The target is a HemK-related putative methylase from Nanosalinarum sp.

Target sequence: MVYRPREDSRLLKQAVTSLDLEDKKFLDMGTGTGYIAEAALEQGADVTAVDIDPEAVDRARDRLPSNADVIQSDLFTDVQNDFDVMAFNPPYLPESRGGSTATVSGRDGARVSQRFLGECTDHLEDDGVVVLVVSSRNGLATEGFETLCATDLWFERLKVVRVQDRF

Starting nanobody, numbered sequentially along its chain: QVQLQESGGGLVQPGGSLRLSCAASGRTEGAVAMSWFRQAPGKEREFVAVAFWRLGVTFYADSVQGRFTVSRDDAKNTVYLQMNSLKPEDTAVYYCAITISLGRGEKEDYWGQGTQVTVSS

The predicted pose of the binder on its target:
């Protein structure tokens, strides 16, 4: 896995801390060390933390109290629950160049962030929201969505945006 | 069952613009995303753009970001790819695909027949 800069995690924490999460079902997708999940717990959320990497799951379990649900899963493959709020910090990876037939439903040639966005609405509660870290360099166009917070890095601007399911 | 029909391809000079359309017919309830792919002769098919239906988020390949825009007309069940500042390397057959949720995490893809875009001086 490519190491993700700490600035994106700090920005996502800032955004999560600004939300009213009391008694909300919260998903930390790609939890890593549990940093975002811990912040959501401190805001009163019912937290599920997910990562595909078993070492990340171990680290998150070490950080988080036992009332947090830490799951090893490839995105939603082993996730049963629905959520009021999902936080996702997409991995910093080159976009796919494969000749795959894969759309958002496929496994080959699709970026993790696209797979997440194609799967997540099956797990959103009514009026559920997704909180995303967006880089000026990552191809994601979220014009018109609410920016919760932003910071400039030396080669890109990071934003955290709030995206609401309209259905 | 969903059918997709692309249109709007053609021959254009470098720096020119084209607008592709993808009209969906049939059962589109449960639409998750609409994607554009392209395939040049002798190359693998590659991702161009995706628009997510419910969330309204779009992604673009690095090679087209800033030049291509996806939009949609829900009344016509049609998605568009506006292609500006076209380059010879954009020459390809362009395909649209729609991903439909069948429920319980199952999804099914439907593909159009493709439309040729040729960028040549």

All structures here are computed models, and the binding outcomes drawn from them are predictions rather than measurements.

Problem: What happens when the starting binder takes F52N in CDR2 and D109P in CDR3?

Solution: The variant ranks far lower, and the starting design remains the current lead. F52 lies against target V104, Q114, L117 and G118, while D109 hydrogen-bonds to target T103 and S105. The variant cannot be placed reliably, plausibly because it loses both a broad ring and a hydrogen-bonding side chain.

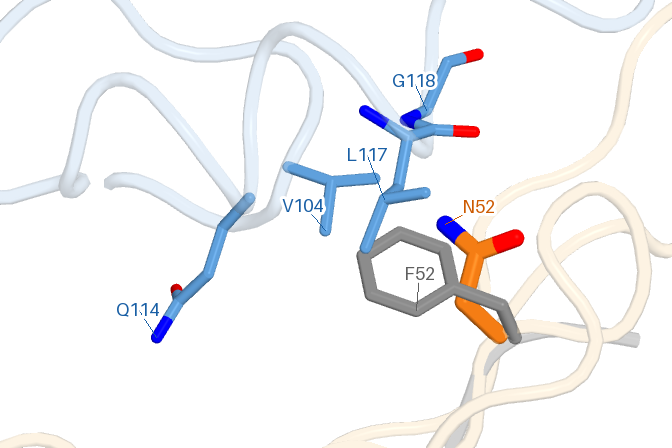
F52N is overlaid on the earlier pose, with the old side chain gray, the new one orange, and target V104, Q114, L117 and G118 blue. Each close-up shows one of several predicted models, with close polar atoms joined by dashes; some don't hold up in repeat predictions, and the text doesn't count them.

Problem: How do the binder mutations V32L in CDR1 and G105R in CDR3 fare?

Solution: Predicted binding is about the same, so neither is kept. V32 rests on target G118, whereas leucine only grazes G118 and T121. Unlike glycine, R105 hydrogen-bonds to the target backbone at F76 and V79, and binder R104 gains a salt bridge to target D82. These additions bring no clear advantage.

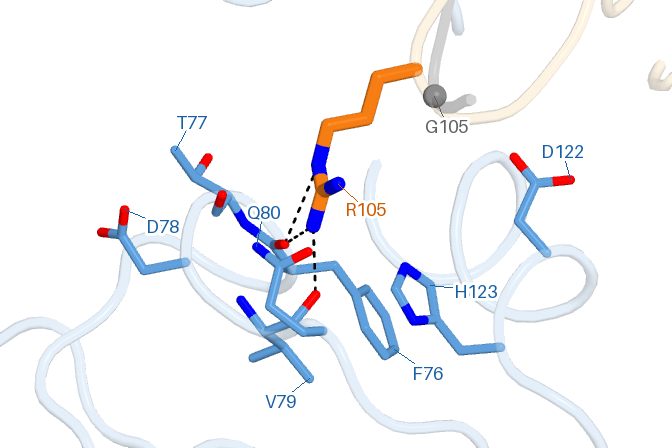
G105R is shown with target F76, V79, D122 and H123.

Problem: What if the binder carries F52W and D109H?

Solution: This is expected to hurt greatly. No dependable pose emerges. Tryptophan may be too bulky for phenylalanine's place on the target helix, or histidine may fail to replace aspartate's hydrogen bonds.

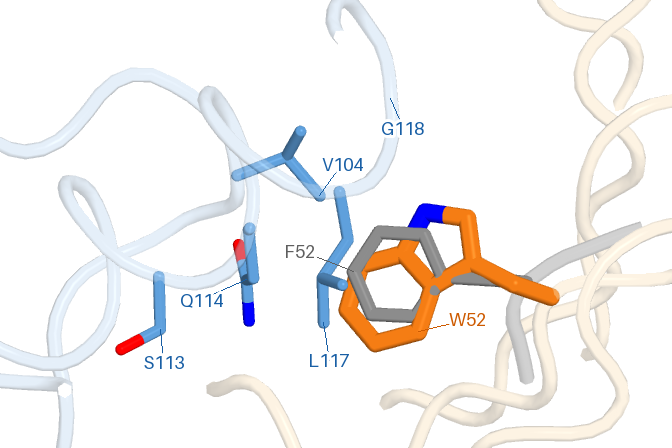
F52W is shown with target V104, Q114, L117 and G118.

Problem: What do V50I and G56K, both in CDR2, do?

Solution: They are predicted to impair binding. Isoleucine keeps valine's contact with target Q114. G56 only brushes target F145, while lysine lies against target R166, another positive residue. The binder shifts and its R54 loses contact with target F167. Charge repulsion or the loss of glycine's flexibility could contribute.

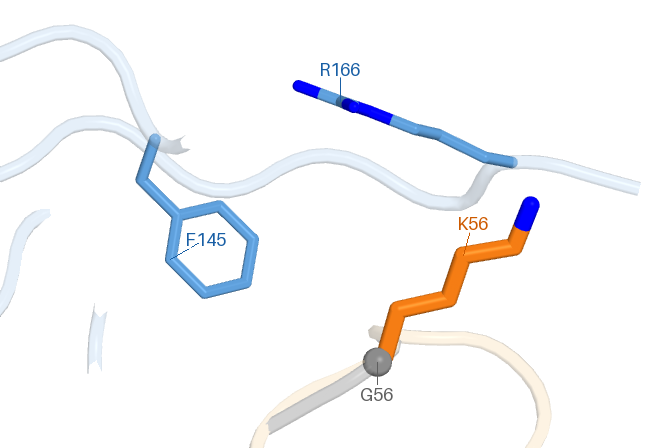
G56K is shown with target F145 and R166.

Problem: How does the complex respond to R54E and F59L in CDR2?

Solution: The pair is predicted to destabilize it severely. In the current lead, R54 forms a salt bridge with target D165, and F59 covers target S113, Q114, L117 and L140. The variant's placement is uncertain, but glutamate would bring like charges together and leucine offers less surface than the ring.

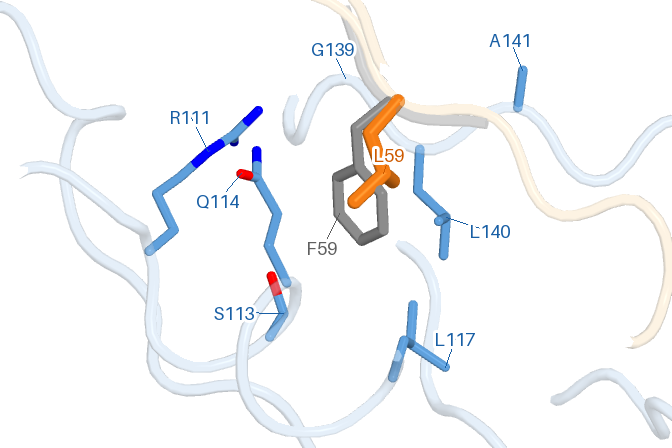
F59L is overlaid on the earlier pose beside target S113, Q114, L117 and L140.

Problem: Where does a variant with L55Q and T58W in CDR2 rank?

Solution: It ranks far lower, without a trustworthy pose. L55 ordinarily touches target T121, V163 and D165, and T58 pairs backbone to backbone with target A141. Polar glutamine may suit that partly nonpolar patch poorly, or bulky tryptophan may disturb the pairing.

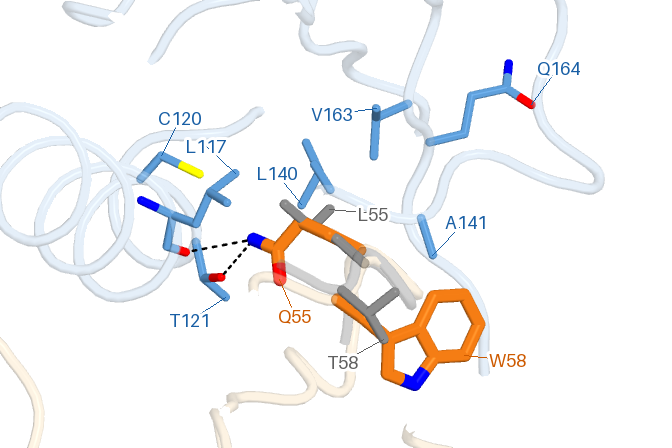
L55Q and T58W are shown with target T121, A141 and V163.

Problem: What follows from the binder mutations R54F and F59D?

Solution: They are predicted to impair binding sharply. The new contacts cannot be read with confidence. Phenylalanine cannot keep the salt bridge to target D165, and aspartate would put a charge beside nonpolar target L117 and L140, so either could be responsible.

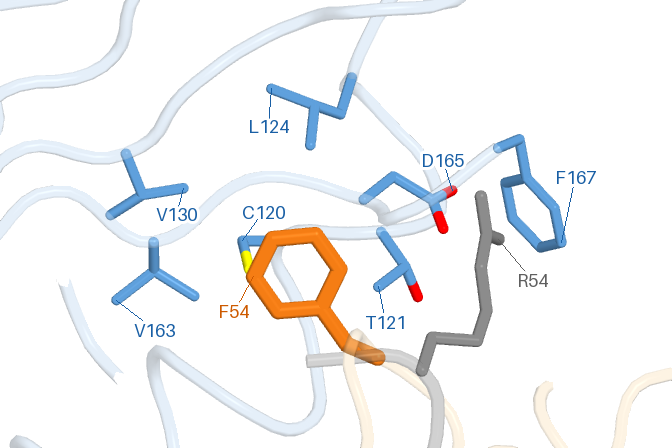
R54F is shown with target T121, D165 and F167.

Problem: What is the effect of F52Y with V57L in CDR2?

Solution: The ranking is essentially unchanged, and the current lead stays. Tyrosine retains contact with target L117 and G118 and hydrogen-bonds to the target's Q114 backbone, but no longer packs against V104 or Q114. Leucine meets the same target residues as valine: L117, L140, F145 and V163. Binder S101 gains a hydrogen bond to target D122.

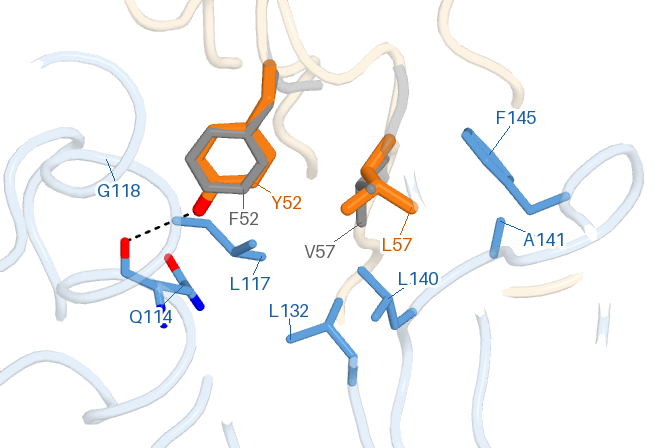
V57L and F52Y are shown with target Q114, L117, G118, L140 and F145.

Problem: How does R54F fare alongside K107R in CDR3?

Solution: The combination is expected to hurt badly. It yields no reliable pose. K107 lies against target S105, and arginine preserves its charge, so losing the bridge from binder R54 to target D165 seems the likelier cause.

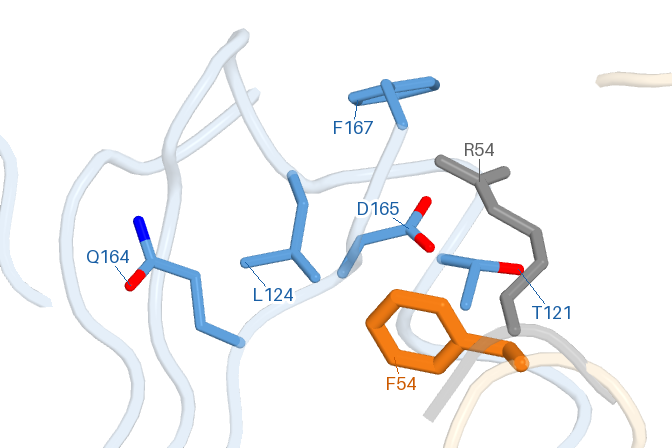
R54F is shown with target T121, L124, D165 and F167.

Problem: What about A33L in CDR1 together with R54K?

Solution: This variant ranks far lower, and its position on the target is unresolved. The small A33 sits against target V104, where leucine may not fit. Lysine keeps the charge at binder position 54 but may not reproduce arginine's reach to target D165 and the T121 backbone.

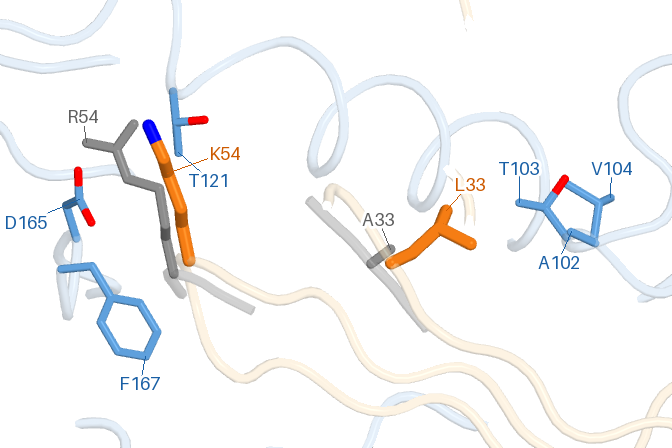
R54K and A33L are shown with target V104, T121, D165 and F167.

Problem: What comes of pairing V57L with its CDR2 neighbor T58I?

Solution: The pair is predicted to improve binding, and the variant becomes the current lead. L57 keeps the contacts with target L117, L140, F145 and V163, and I58 keeps the backbone hydrogen bond to target A141. Binder S101 gains a hydrogen bond to target D122, but that also appears with F52Y and V57L, so the contacts do not fully explain the gain.

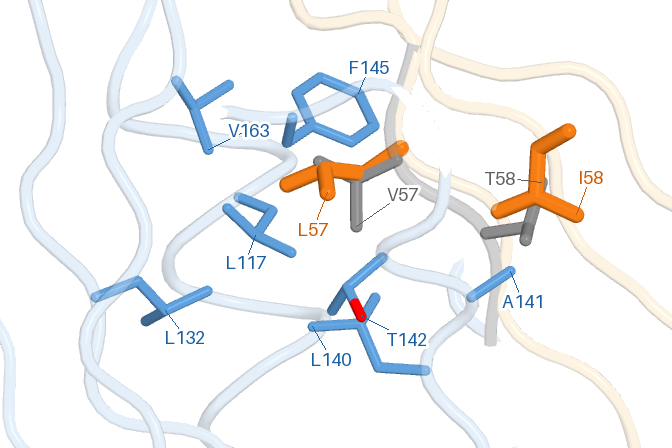
V57L and T58I are shown with target L117, L140, A141, F145 and V163.

Problem: How does this lead respond to I58M and K107P?

Solution: The mutations are predicted to destabilize the complex. Methionine preserves the backbone bond to target A141. K107, which in this lead rests on target G118 and E119, gives way to a proline against target R115. The binder shifts, its R54 gaining a hydrogen bond to target T121 and its S101 losing the one to target D122. Proline may reshape CDR3 unfavorably.

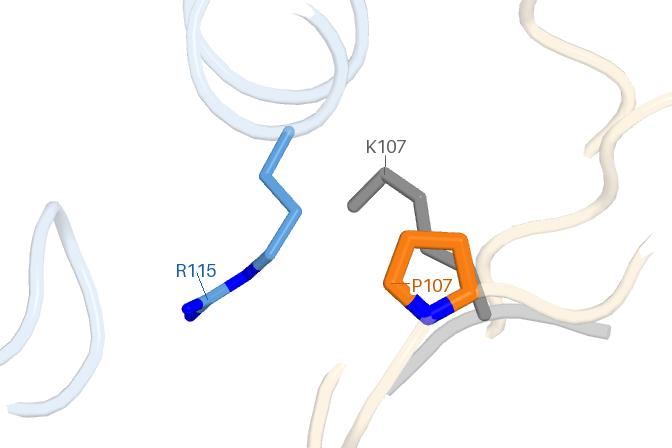
K107P is shown near target R115, with the old binder overlaid on the new pose.

Problem: What do F52L and D109W do to the binder?

Solution: They are expected to hurt substantially. F52 spans target Q114, L117 and G118, but leucine reaches only L117. D109 touches target T103, while tryptophan finds no steady partner. In the shifted pose, binder D74 forms a salt bridge with target R166, but binder R72 also nears that positive charge, and binder S101 loses its hydrogen bond. Reduced packing probably contributes.

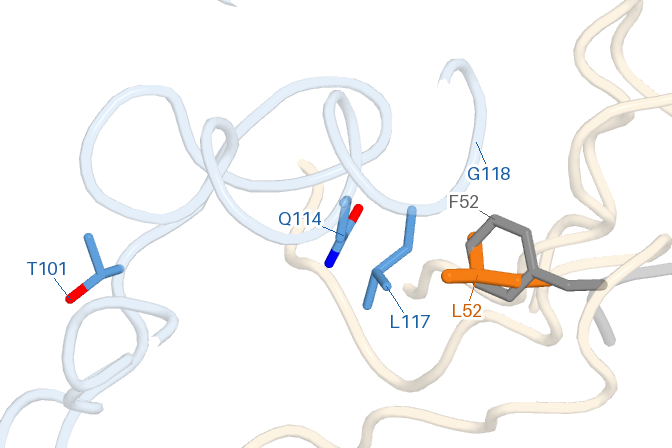
F52L is shown with target T101, Q114, L117 and G118.

Problem: Where do L57F in CDR2 and T99E in CDR3 leave the design?

Solution: It ranks lower than the current lead. Phenylalanine keeps leucine's partners and adds target L132. T99 rests on target V104, whereas glutamate only skims target G118. The ring may crowd its pocket, or the lost contact and added charge may outweigh any extra packing.

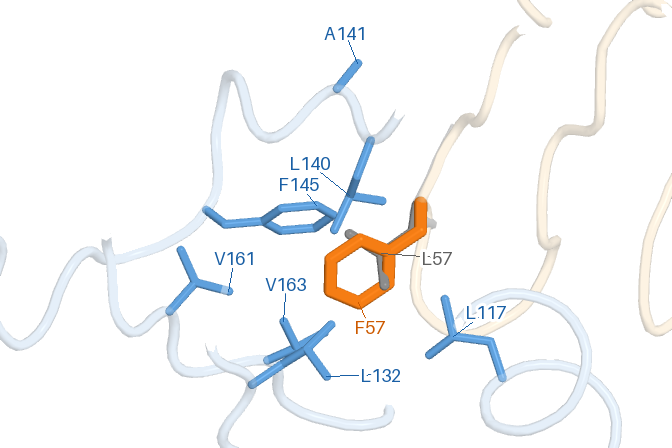
L57F is shown with target L117, L132, L140, F145 and V163.

Problem: What happens with V50I and L55Y in CDR2?

Solution: They are predicted to impair binding severely. No convincing pose is found. V50 only lightly touches target Q114, while L55 lies against target T121, V163 and D165. Tyrosine may fit poorly there, though V50I also appears in an earlier lower-ranking variant and may share the blame.

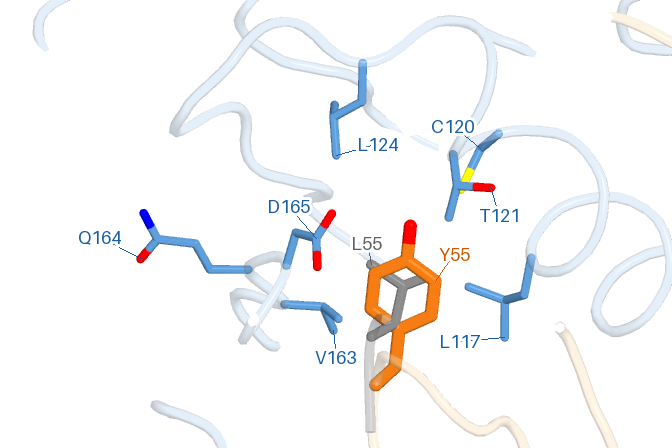
L55Y is shown with target T121, V163 and D165.

Problem: What results from L102V and K107R, both in CDR3?

Solution: Together they are expected to help, and both join the current lead. Binder position 102 has no steady target contact before or after. Where lysine rests on target G118 and E119, R107 touches target S105, hydrogen-bonds to the G118 backbone and forms a salt bridge with D122. Binder R104 and G105 gain hydrogen bonds to target D122 as binder S101 loses its own, and binder F47 meets target Q114. Arginine's branched, charged tip plausibly organizes this network, although L102V may also shape the loop.

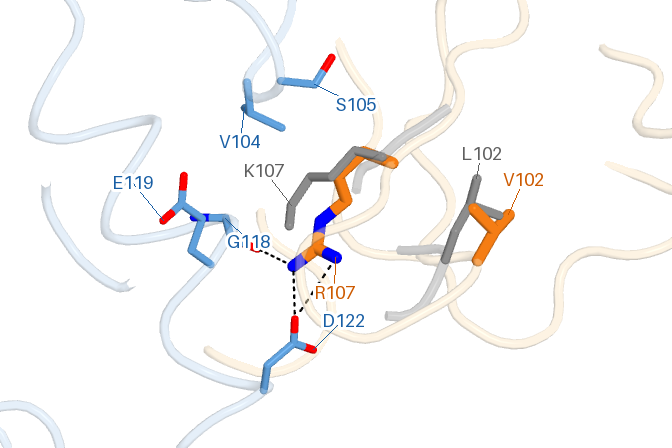
K107R and L102V are shown with target S105, G118, E119 and D122.

Problem: How do F52V and G56P in CDR2 affect this lead?

Solution: The variant ranks far lower and cannot be positioned with confidence. Valine is probably too small to cover target V104, Q114, L117 and G118 as F52 does. Proline may also distort the loop where glycine passes target F145.

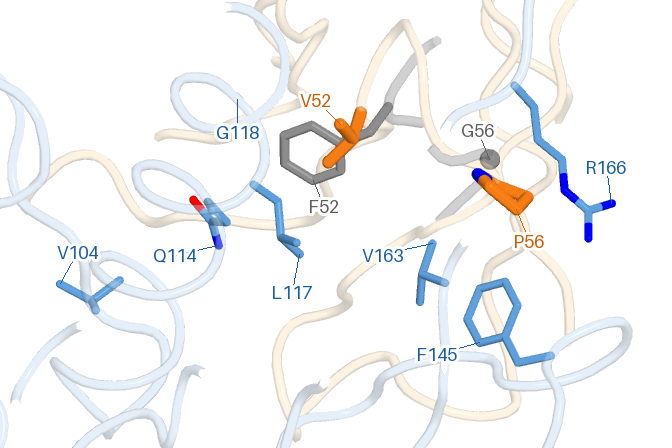
F52V and G56P are shown with target V104, Q114, L117, G118 and F145.

The best design overall carries V57L, T58I, L102V and K107R. It ranks far higher than the start, and its interface is predicted with moderate confidence.

Final sequence: QVQLQESGGGLVQPGGSLRLSCAASGRTEGAVAMSWFRQAPGKEREFVAVAFWRLGLIFYADSVQGRFTVSRDDAKNTVYLQMNSLKPEDTAVYYCAITISVGRGEREDYWGQGTQVTVSS

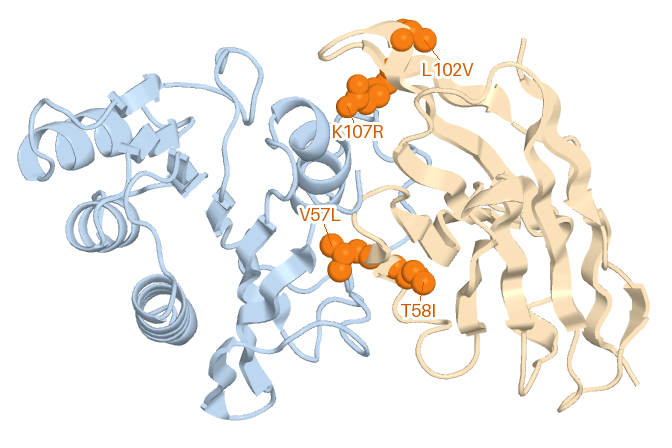
The final complex shows the target in pale blue and the binder in pale orange, with the side chains changed by V57L, T58I, L102V and K107R as orange spheres.

Because every variant pairs two mutations, the preferences at single positions are inferences. The predictions favor a largely nonpolar CDR2 against the target's Q114 to T121 helix and nearby L140, F145 and V163. That means phenylalanine or perhaps tyrosine at binder position 52, leucines at 55 and 57, and phenylalanine at 59. Binder R54 supplies a salt bridge to target D165, while binder I58 and Y60 pair through their backbones with target A141 and G139.

In CDR3, the predictions favor arginine at 107 facing target D122, supported by binder R104 and G105, and aspartate at 109 to hydrogen-bond with target T103 and S105. Small binder residues at 33 and 99 appear to suit target V104.

The predictions disfavor variants that replace binder R54 or D109, markedly shrink or enlarge residue 52, put glutamine or tyrosine at 55, remove the ring at 59, give up glycine at 56, or put proline at 107. Extra contacts alone do not ensure better predicted binding.